Student: A phenylalanine sits just beyond a run of acidic residues at this site on the YlxM family DNA-binding protein from Kallipyga, the target of our nanobody.

The target is: MDPKIEIGLLLSAYGSLLTDNQEDLMEAYYFNDLSLQEIADNAGISKQAVSDQVRKARTKLRKMEDKVHHVEMVLACQSVIEDLDRTVNELDPENSGRIKALINQLNTILFKERREG

The starting binder is: QVQLQESGGGLVQAGGSLRLSCAASGRKLYRKVIGWFRQAPGKEREFVAAIIMLDGRTKYVDSVKGRFTISRDNSKNTVYLEMNSLKPEDTAVYYCGAIAGFNNVNLPAENFDYWGQGTQVTVSS

Folding the sequences together gives this model.
């Protein structure tokens, strides 16, 4: 799995358990295409301090997943939902509207973040 | 918590091109799905295209496939819609919308939590 995708999945599941600063550094490094030096310059701290915080946050996220297995479960559910959607379209594409609505509800339950703010 | 601002609309002749921009601000934008919708007078808001900010996967409505391209620039937190081979039926107000979530581009408009103000695209024949 692409490390950026792995970290993004872990942040979506567990990012609220990090400090805001830790999450901001992770977003800058993994998703905004900033180097450790650019992040350090922007934050007014050393490159080593940024590197240490990124490493600590990554380790914490991985430890949480090792205990909870939430990302593993969501990915397994996603695979089943994709197979279900494909099967419905193969069997009866015109008369499956109710089943497709239930599939959309499952996608919303699994992937939409419910707490904004 | 998320703010969206569309730009780039205007008047163009059929066959022409426009590039729309959706500038997003807010935290945790990498967790969002950002999409373009359009609404012609007297019609319901219609899905056009969406992109998953985390991994860049895209989806398009069939009527724009091959003509429109959605893309992102993570460093600017901006999503673009490149519209080529424009037709009069593409005339609409184009809205940028966002929903918190990843790995899902198959959500209807009613599930989107944040909307921009819209930008007018007019394609003359």
């Amino acid at each position: 799995m692409d490390p950026k995708i792995e970290i993004g999945l872990l942040l979506s599941a567990y990012g609220s358990l990090l400090t805001d600063n830790q999450e901001d550094l992770m977003e800058a490094y993994y998703f905004n295409d900033l180097s450790l030096q650019e992040i350090a310059d922007n934050a007014g701290i050393s490159k080593q301090a940024v590197s240490d915080q990124v490493r600590k946050a990554r380790t914490k996220l991985r430890k949480m997943e090792d205990k909870v297995h939430h990302v593993e479960m969501v990915l397994a559910c996603q695979s089943v939902i994709e197979d279900l959607d494909r099967t419905v379209n193969e069997l009866d594409p015109e008369n499956s509207g109710r089943i497709k609505a239930l599939i959309n509800q499952l996608n919303t339950i699994l992937f939409k973040e419910r707490r904004e703010g | 918590q998320v703010q969206l601002q569309e730009s780039g609309g205007g008047l163009v002749q059929a066959g022409g091109s426009l590039r729309l921009s959706c500038a997003a601000s807010g935290r945790k934008l990498y967790r969002k799905v950002i999409g373009w919708f359009r609404q012609a007078p007297g019609k319901e808001r219609e899905f056009v295209a969406a992109i998953i900010m985390l991994d860049g996967r895209t989806k398009y409505v069939d009527s724009v496939k091959g003509r429109f391209t959605i893309s992102r620039d993570n460093s600017k937190n901006t999503v673009y819609l490149e519209m080529n081979s424009l037709k009069p039926e593409d005339t609409a107000v184009y809205y940028c919308g966002a929903i918190a979530g990843f790995n899902n581009v198959n959500l209807p408009a009613e599930n989107f939590d944040y909307w921009g103000q819209g930008t007018q695209v007019t394609v003359s024949s």

How do they meet?

Tutor: Every structure and binding effect here comes from computation rather than measurement. Binder Tyr30 lies against that phenylalanine, target Phe31, while Arg27, Lys28 and Arg31, also in CDR1, pair with target acids. CDR2 touches target Ile5 and Gly8, and CDR3 reaches target Leu9, Gln78 and Phe111.

Student: What happens to the binder with p.Leu29Lys, p.Leu54Phe and p.Asp55Glu?

Tutor: Predicted affinity is far lower. Binder Leu54 originally rests on target Gly8 and Phe31, and binder Asp55 on target Ile5. Larger side chains may crowd there, but the variant has no reliable pose to inspect.

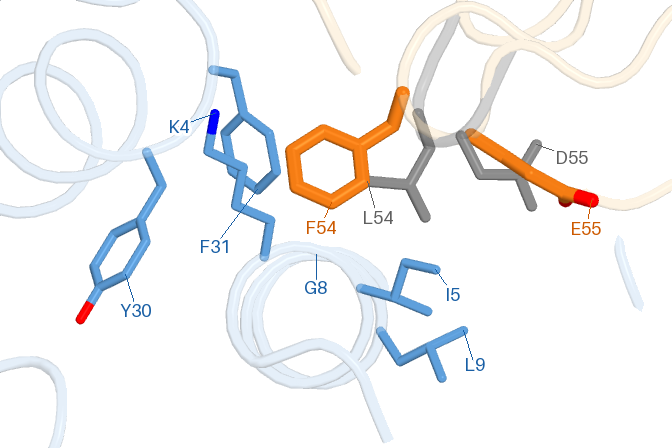
Swaps p.Leu54Phe and p.Asp55Glu are overlaid on the earlier pose near target Ile5 and Phe31, with old side chains gray, new ones orange and target residues blue. Here and below, any dashes link polar atoms that lie close in one sampled model; the text counts only contacts that most of the models share.

Student: And p.Lys32Leu with p.Asn106Thr?

Tutor: They are predicted to be tolerated, without gain, so the start remains the running best. Before and after, binder position 32 lacks a lasting contact and 106 only grazes target Asn104.

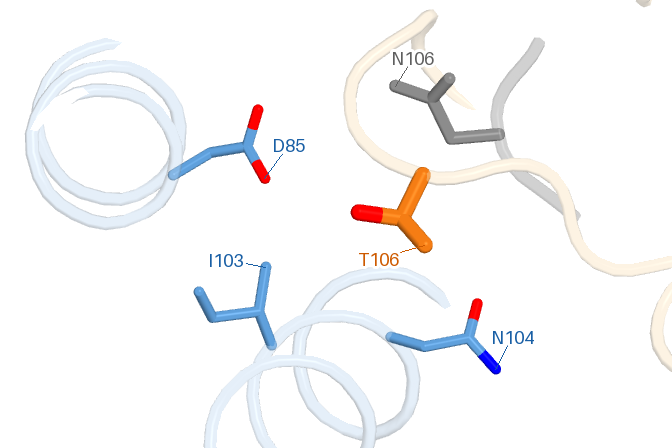
Swap p.Asn106Thr appears beside target Asp85 and Asn104.

Student: What about p.Arg31Phe with p.Asn111Asp?

Tutor: This step is predicted to be severely damaging, leaving the pose uncertain. Binder Arg31 hydrogen-bonds to target Leu11's backbone and pairs with target Glu23 and Glu113. A phenyl ring can do neither, though the other swap may contribute.

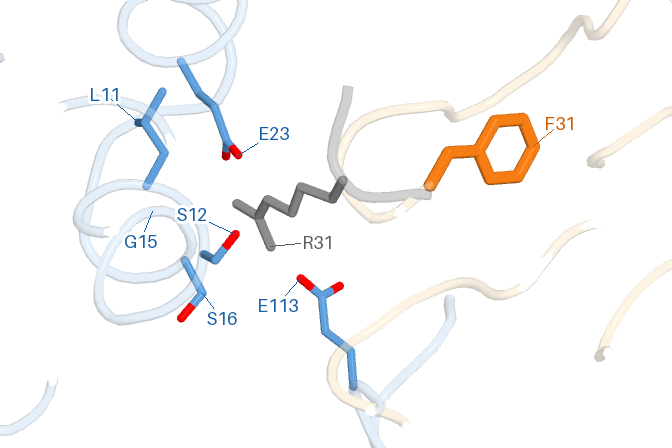
Swap p.Arg31Phe is overlaid on the earlier pose near target Leu11, Glu23 and Glu113.

Student: How do p.Arg27His, p.Tyr30Asp and p.Leu107Gln fare?

Tutor: Predicted affinity is much lower, with no convincing placement. Histidine probably weakens the attraction to target Asp24, while aspartate replaces a packed ring with negative charge near target Glu27.

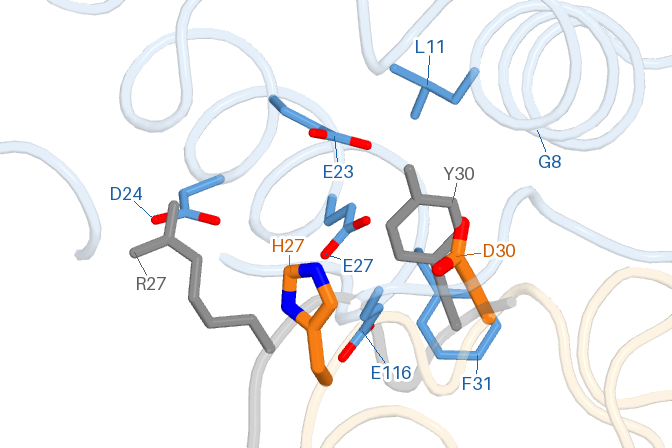
Swaps p.Tyr30Asp and p.Arg27His appear with target Asp24, Glu27 and Phe31.

Student: And p.Arg27Leu with p.Tyr30Arg?

Tutor: These are predicted to be very damaging too. No dependable pose emerges, but leucine cannot keep the salt bridge to target Asp24, and the ring against target Phe31 is gone.

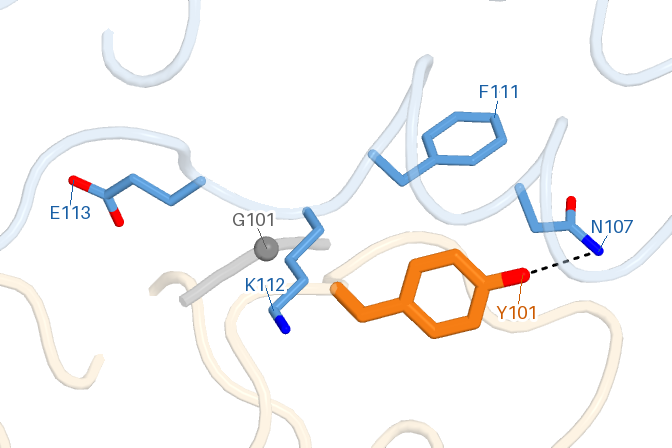
Swap p.Gly101Tyr belongs to a different step.

Student: What of p.Gly101Tyr with p.Asn111Leu, the step that comes just before that pair?

Tutor: Predicted affinity is lower. Binder Tyr101 gains packing on target Asn107 and Phe111, but binder position 111 loses its backbone hydrogen bond to target Lys112, which may outweigh that gain.

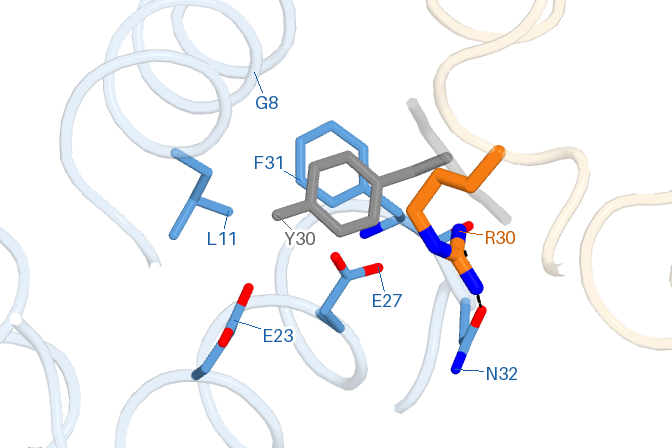
Swap p.Tyr30Arg appears with target Glu27 and Phe31.

Student: What follows from p.Lys28Arg, p.Ala100Asn and p.Asn106Gly?

Tutor: Predicted affinity is far higher, and this becomes the running best. Binder Arg28 keeps the salt bridge to target Glu23, adding one to Glu113 and a backbone hydrogen bond to Glu27, despite nearby target Arg115. Arginine's broad charged group may suit these clustered acids. Binder Asn100 trades target Glu113 for Phe111, while binder Gly106 still just brushes the target. No swap is isolated.

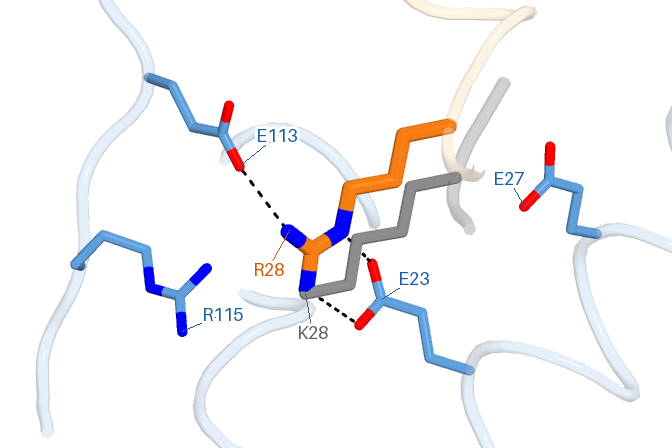
Swap p.Lys28Arg appears among target Glu23, Glu27, Glu113 and Arg115.

Student: From there, what about p.Met53Leu and p.Gly106Asn?

Tutor: They are predicted to be strongly damaging. Neither position has much contact before or after, so the cause is unclear, although binder Arg27 loses its pairing with target Glu23.

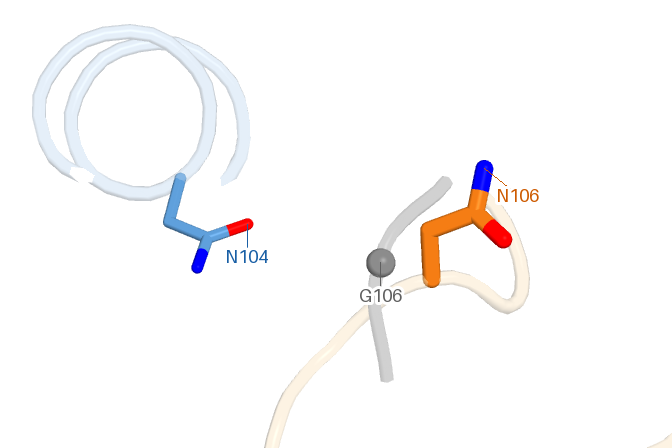
Swap p.Gly106Asn appears beside target Asn104.

Student: And p.Met53Leu with p.Asn111Leu?

Tutor: Predicted affinity is again far lower. Binder Leu53 gains target Phe31, and binder Leu111's backbone bonds to target Lys112, but CDR1 loses backbone bonds to target Glu27. The shared p.Met53Leu is a suspect, though unproven.

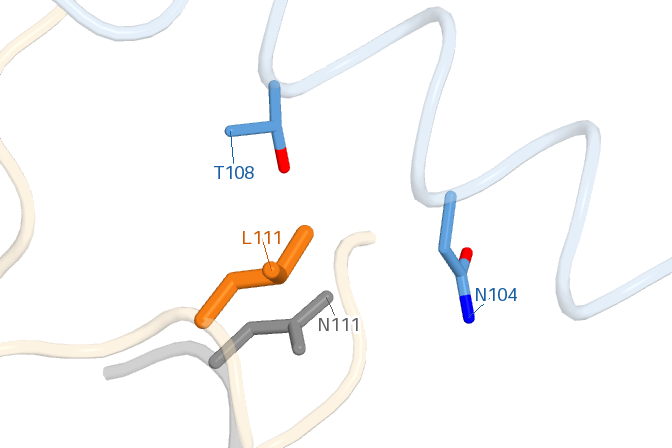
Swap p.Asn111Leu appears with target Asn104 and Thr108.

Student: How about p.Arg27Lys, p.Asn103Ser and p.Gly106Lys?

Tutor: The step is predicted to be heavily damaging. Binder Ser103 retains the hydrogen bond to target Asn107, and binder Lys106 hardly engages. Binder Lys27 loses arginine's bridges to target Glu23 and Asp24, suggesting that charge alone is insufficient there.

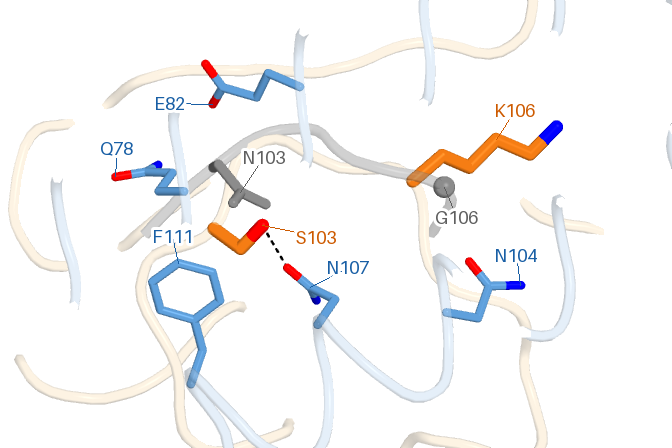
Swaps p.Asn103Ser and p.Gly106Lys appear with target Gln78, Asn104 and Asn107.

Student: And p.Asp55Glu, p.Asn103Leu and p.Asn111Leu?

Tutor: Predicted affinity is much lower. Binder Glu55 stays on target Ile5, while binder Leu103 exchanges a hydrogen bond to target Asn107 for wider hydrophobic packing. The pose shifts and CDR1 loses backbone bonds to target Glu27, so local packing may come at a distant cost.

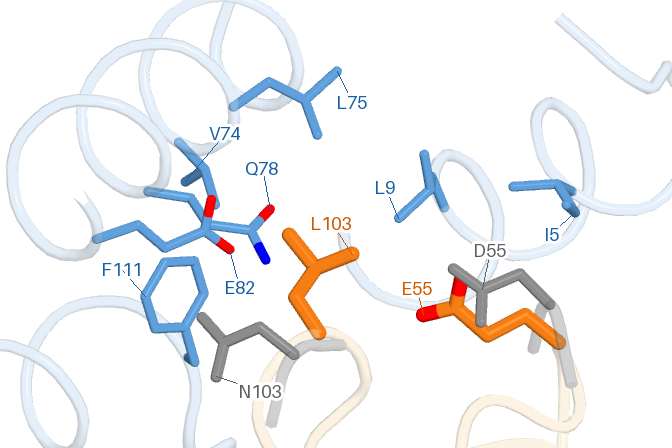
Swaps p.Asn103Leu and p.Asp55Glu appear with target Ile5, Leu75, Gln78 and Phe111.

Student: What do p.Asn104Leu and p.Asn111Leu do?

Tutor: They are predicted to be advantageous, and both join the running best. Binder Leu111 settles against target Asn104, which the old asparagine only skims. Binder position 104 has no stable contact either way. Since p.Asn111Leu also appears in losing steps, any benefit probably depends on context.

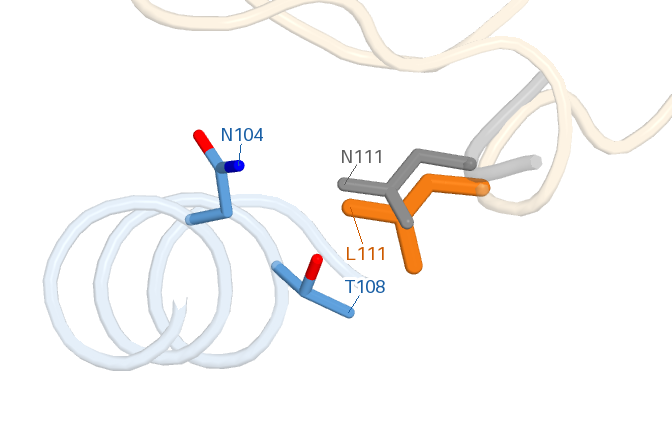
Swap p.Asn111Leu is drawn beside target Asn104 and Thr108.

Student: What about p.Tyr30Gly with p.Gly106Asn?

Tutor: Predicted affinity is higher, and both carry forward. Binder Gly30 gives up the ring's packing but bonds through its backbone to target Glu27. Restored binder Asn106 now hydrogen-bonds to target Asn104 and the backbone of target Lys100. Glycine's flexibility may let the loops settle differently, since asparagine makes little contact in earlier designs.

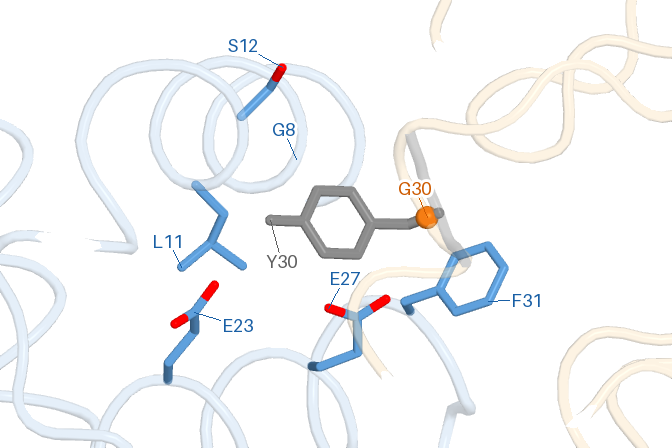
Swap p.Tyr30Gly appears with target Leu11, Glu27 and Phe31.

Student: And p.Gly30Pro with p.Leu54Asp?

Tutor: The pair is predicted to be severely damaging. Binder Pro30 touches target Glu27 and Phe31 but loses the backbone bond. Binder Asp54 largely abandons leucine's patch on target Ile5, Gly8 and Leu9, plausibly because charge suits that nonpolar surface poorly.

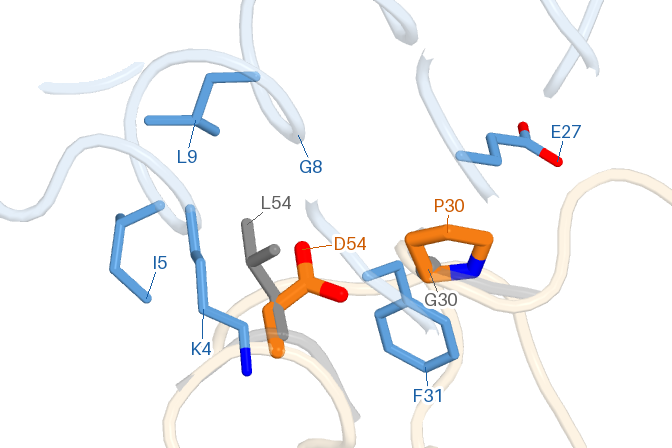
Swaps p.Leu54Asp and p.Gly30Pro appear with target Ile5, Gly8, Glu27 and Phe31.

Student: How do p.Leu54Tyr and p.Asn103Leu fare?

Tutor: Predicted affinity is far lower. Binder Tyr54 packs widely and bonds to target Lys4's backbone, but binder Leu103 loses the hydrogen bonds to target Gln78 and Asn107. CDR1 also loses some salt bridges, and these polar losses may dominate.

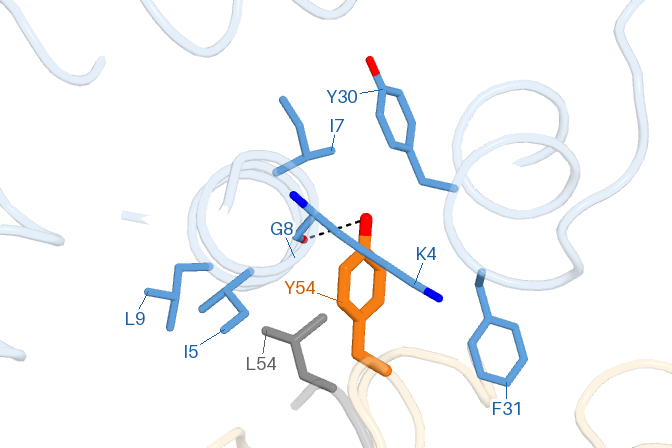
Swap p.Leu54Tyr appears with target Lys4, Ile5, Tyr30 and Phe31.

Student: What of p.Leu29Pro with p.Gly101Arg?

Tutor: They are predicted to be tolerated, leaving the running best unchanged. Binder Arg101 gains packing on target Asn107 and Phe111, perhaps offsetting the loss of binder Leu29's backbone bond to target Glu27 and of binder Arg27's salt bridges.

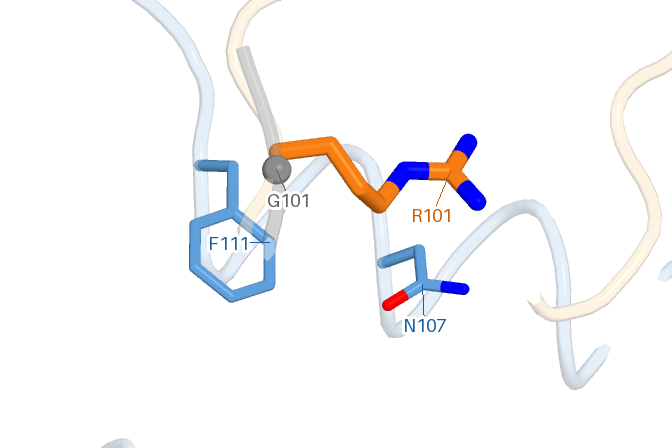
Swap p.Gly101Arg appears beside target Asn107 and Phe111.

Student: And p.Leu29Ile with p.Asn106Thr?

Tutor: Predicted affinity is lower. Binder Ile29 trades the backbone bond to target Glu27 for contact with target Phe31. Binder Thr106 still bonds to target Asn104 but no longer to Lys100. Either loss could matter.

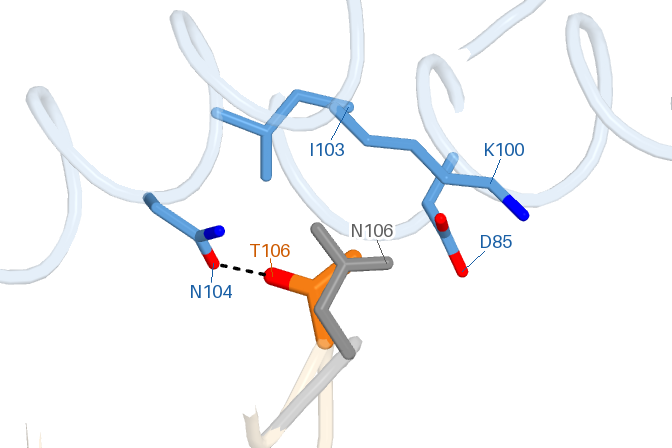
Swap p.Asn106Thr appears with target Lys100 and Asn104.

Student: Which design is best overall?

Tutor: The one carrying p.Lys28Arg, p.Tyr30Gly, p.Ala100Asn, p.Asn104Leu and p.Asn111Leu, with position 106 back to asparagine. Its interface is confidently modelled, and its predicted affinity is far higher than the start's.

Its sequence is: QVQLQESGGGLVQAGGSLRLSCAASGRRLGRKVIGWFRQAPGKEREFVAAIIMLDGRTKYVDSVKGRFTISRDNSKNTVYLEMNSLKPEDTAVYYCGAINGFNLVNLPAELFDYWGQGTQVTVSS

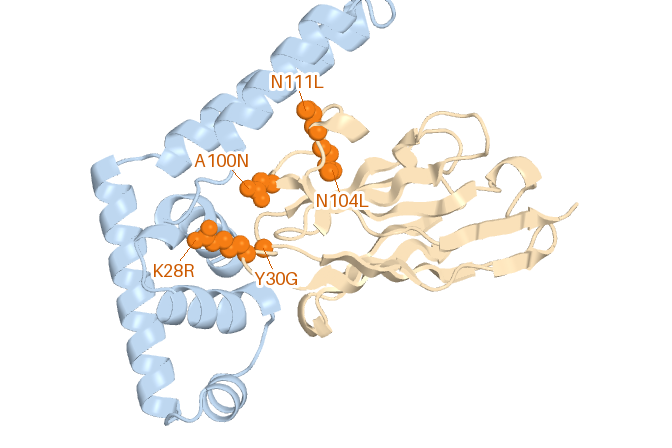
The final complex shows the target pale blue, the binder pale orange and side chains differing from the start as orange spheres.

Student: So what does this target want?

Tutor: The predictions favor arginines at binder positions 27, 28 and 31 facing the acids around target Glu23, with the backbone of binder Leu29 and Gly30 bonding to target Glu27. They favor hydrophobic binder Leu54 and Phe102 around target Leu9, and hydrogen-bonding asparagines at binder 100, 103 and 106, with binder Leu111 against target Asn104.

They disfavor replacing binder Arg27 or Arg31, charge or aromatic bulk at 54, and leucine at 53 or 103, though each warning is inferred from combined swaps. Extra packing generally does not raise predicted affinity when it costs these polar contacts.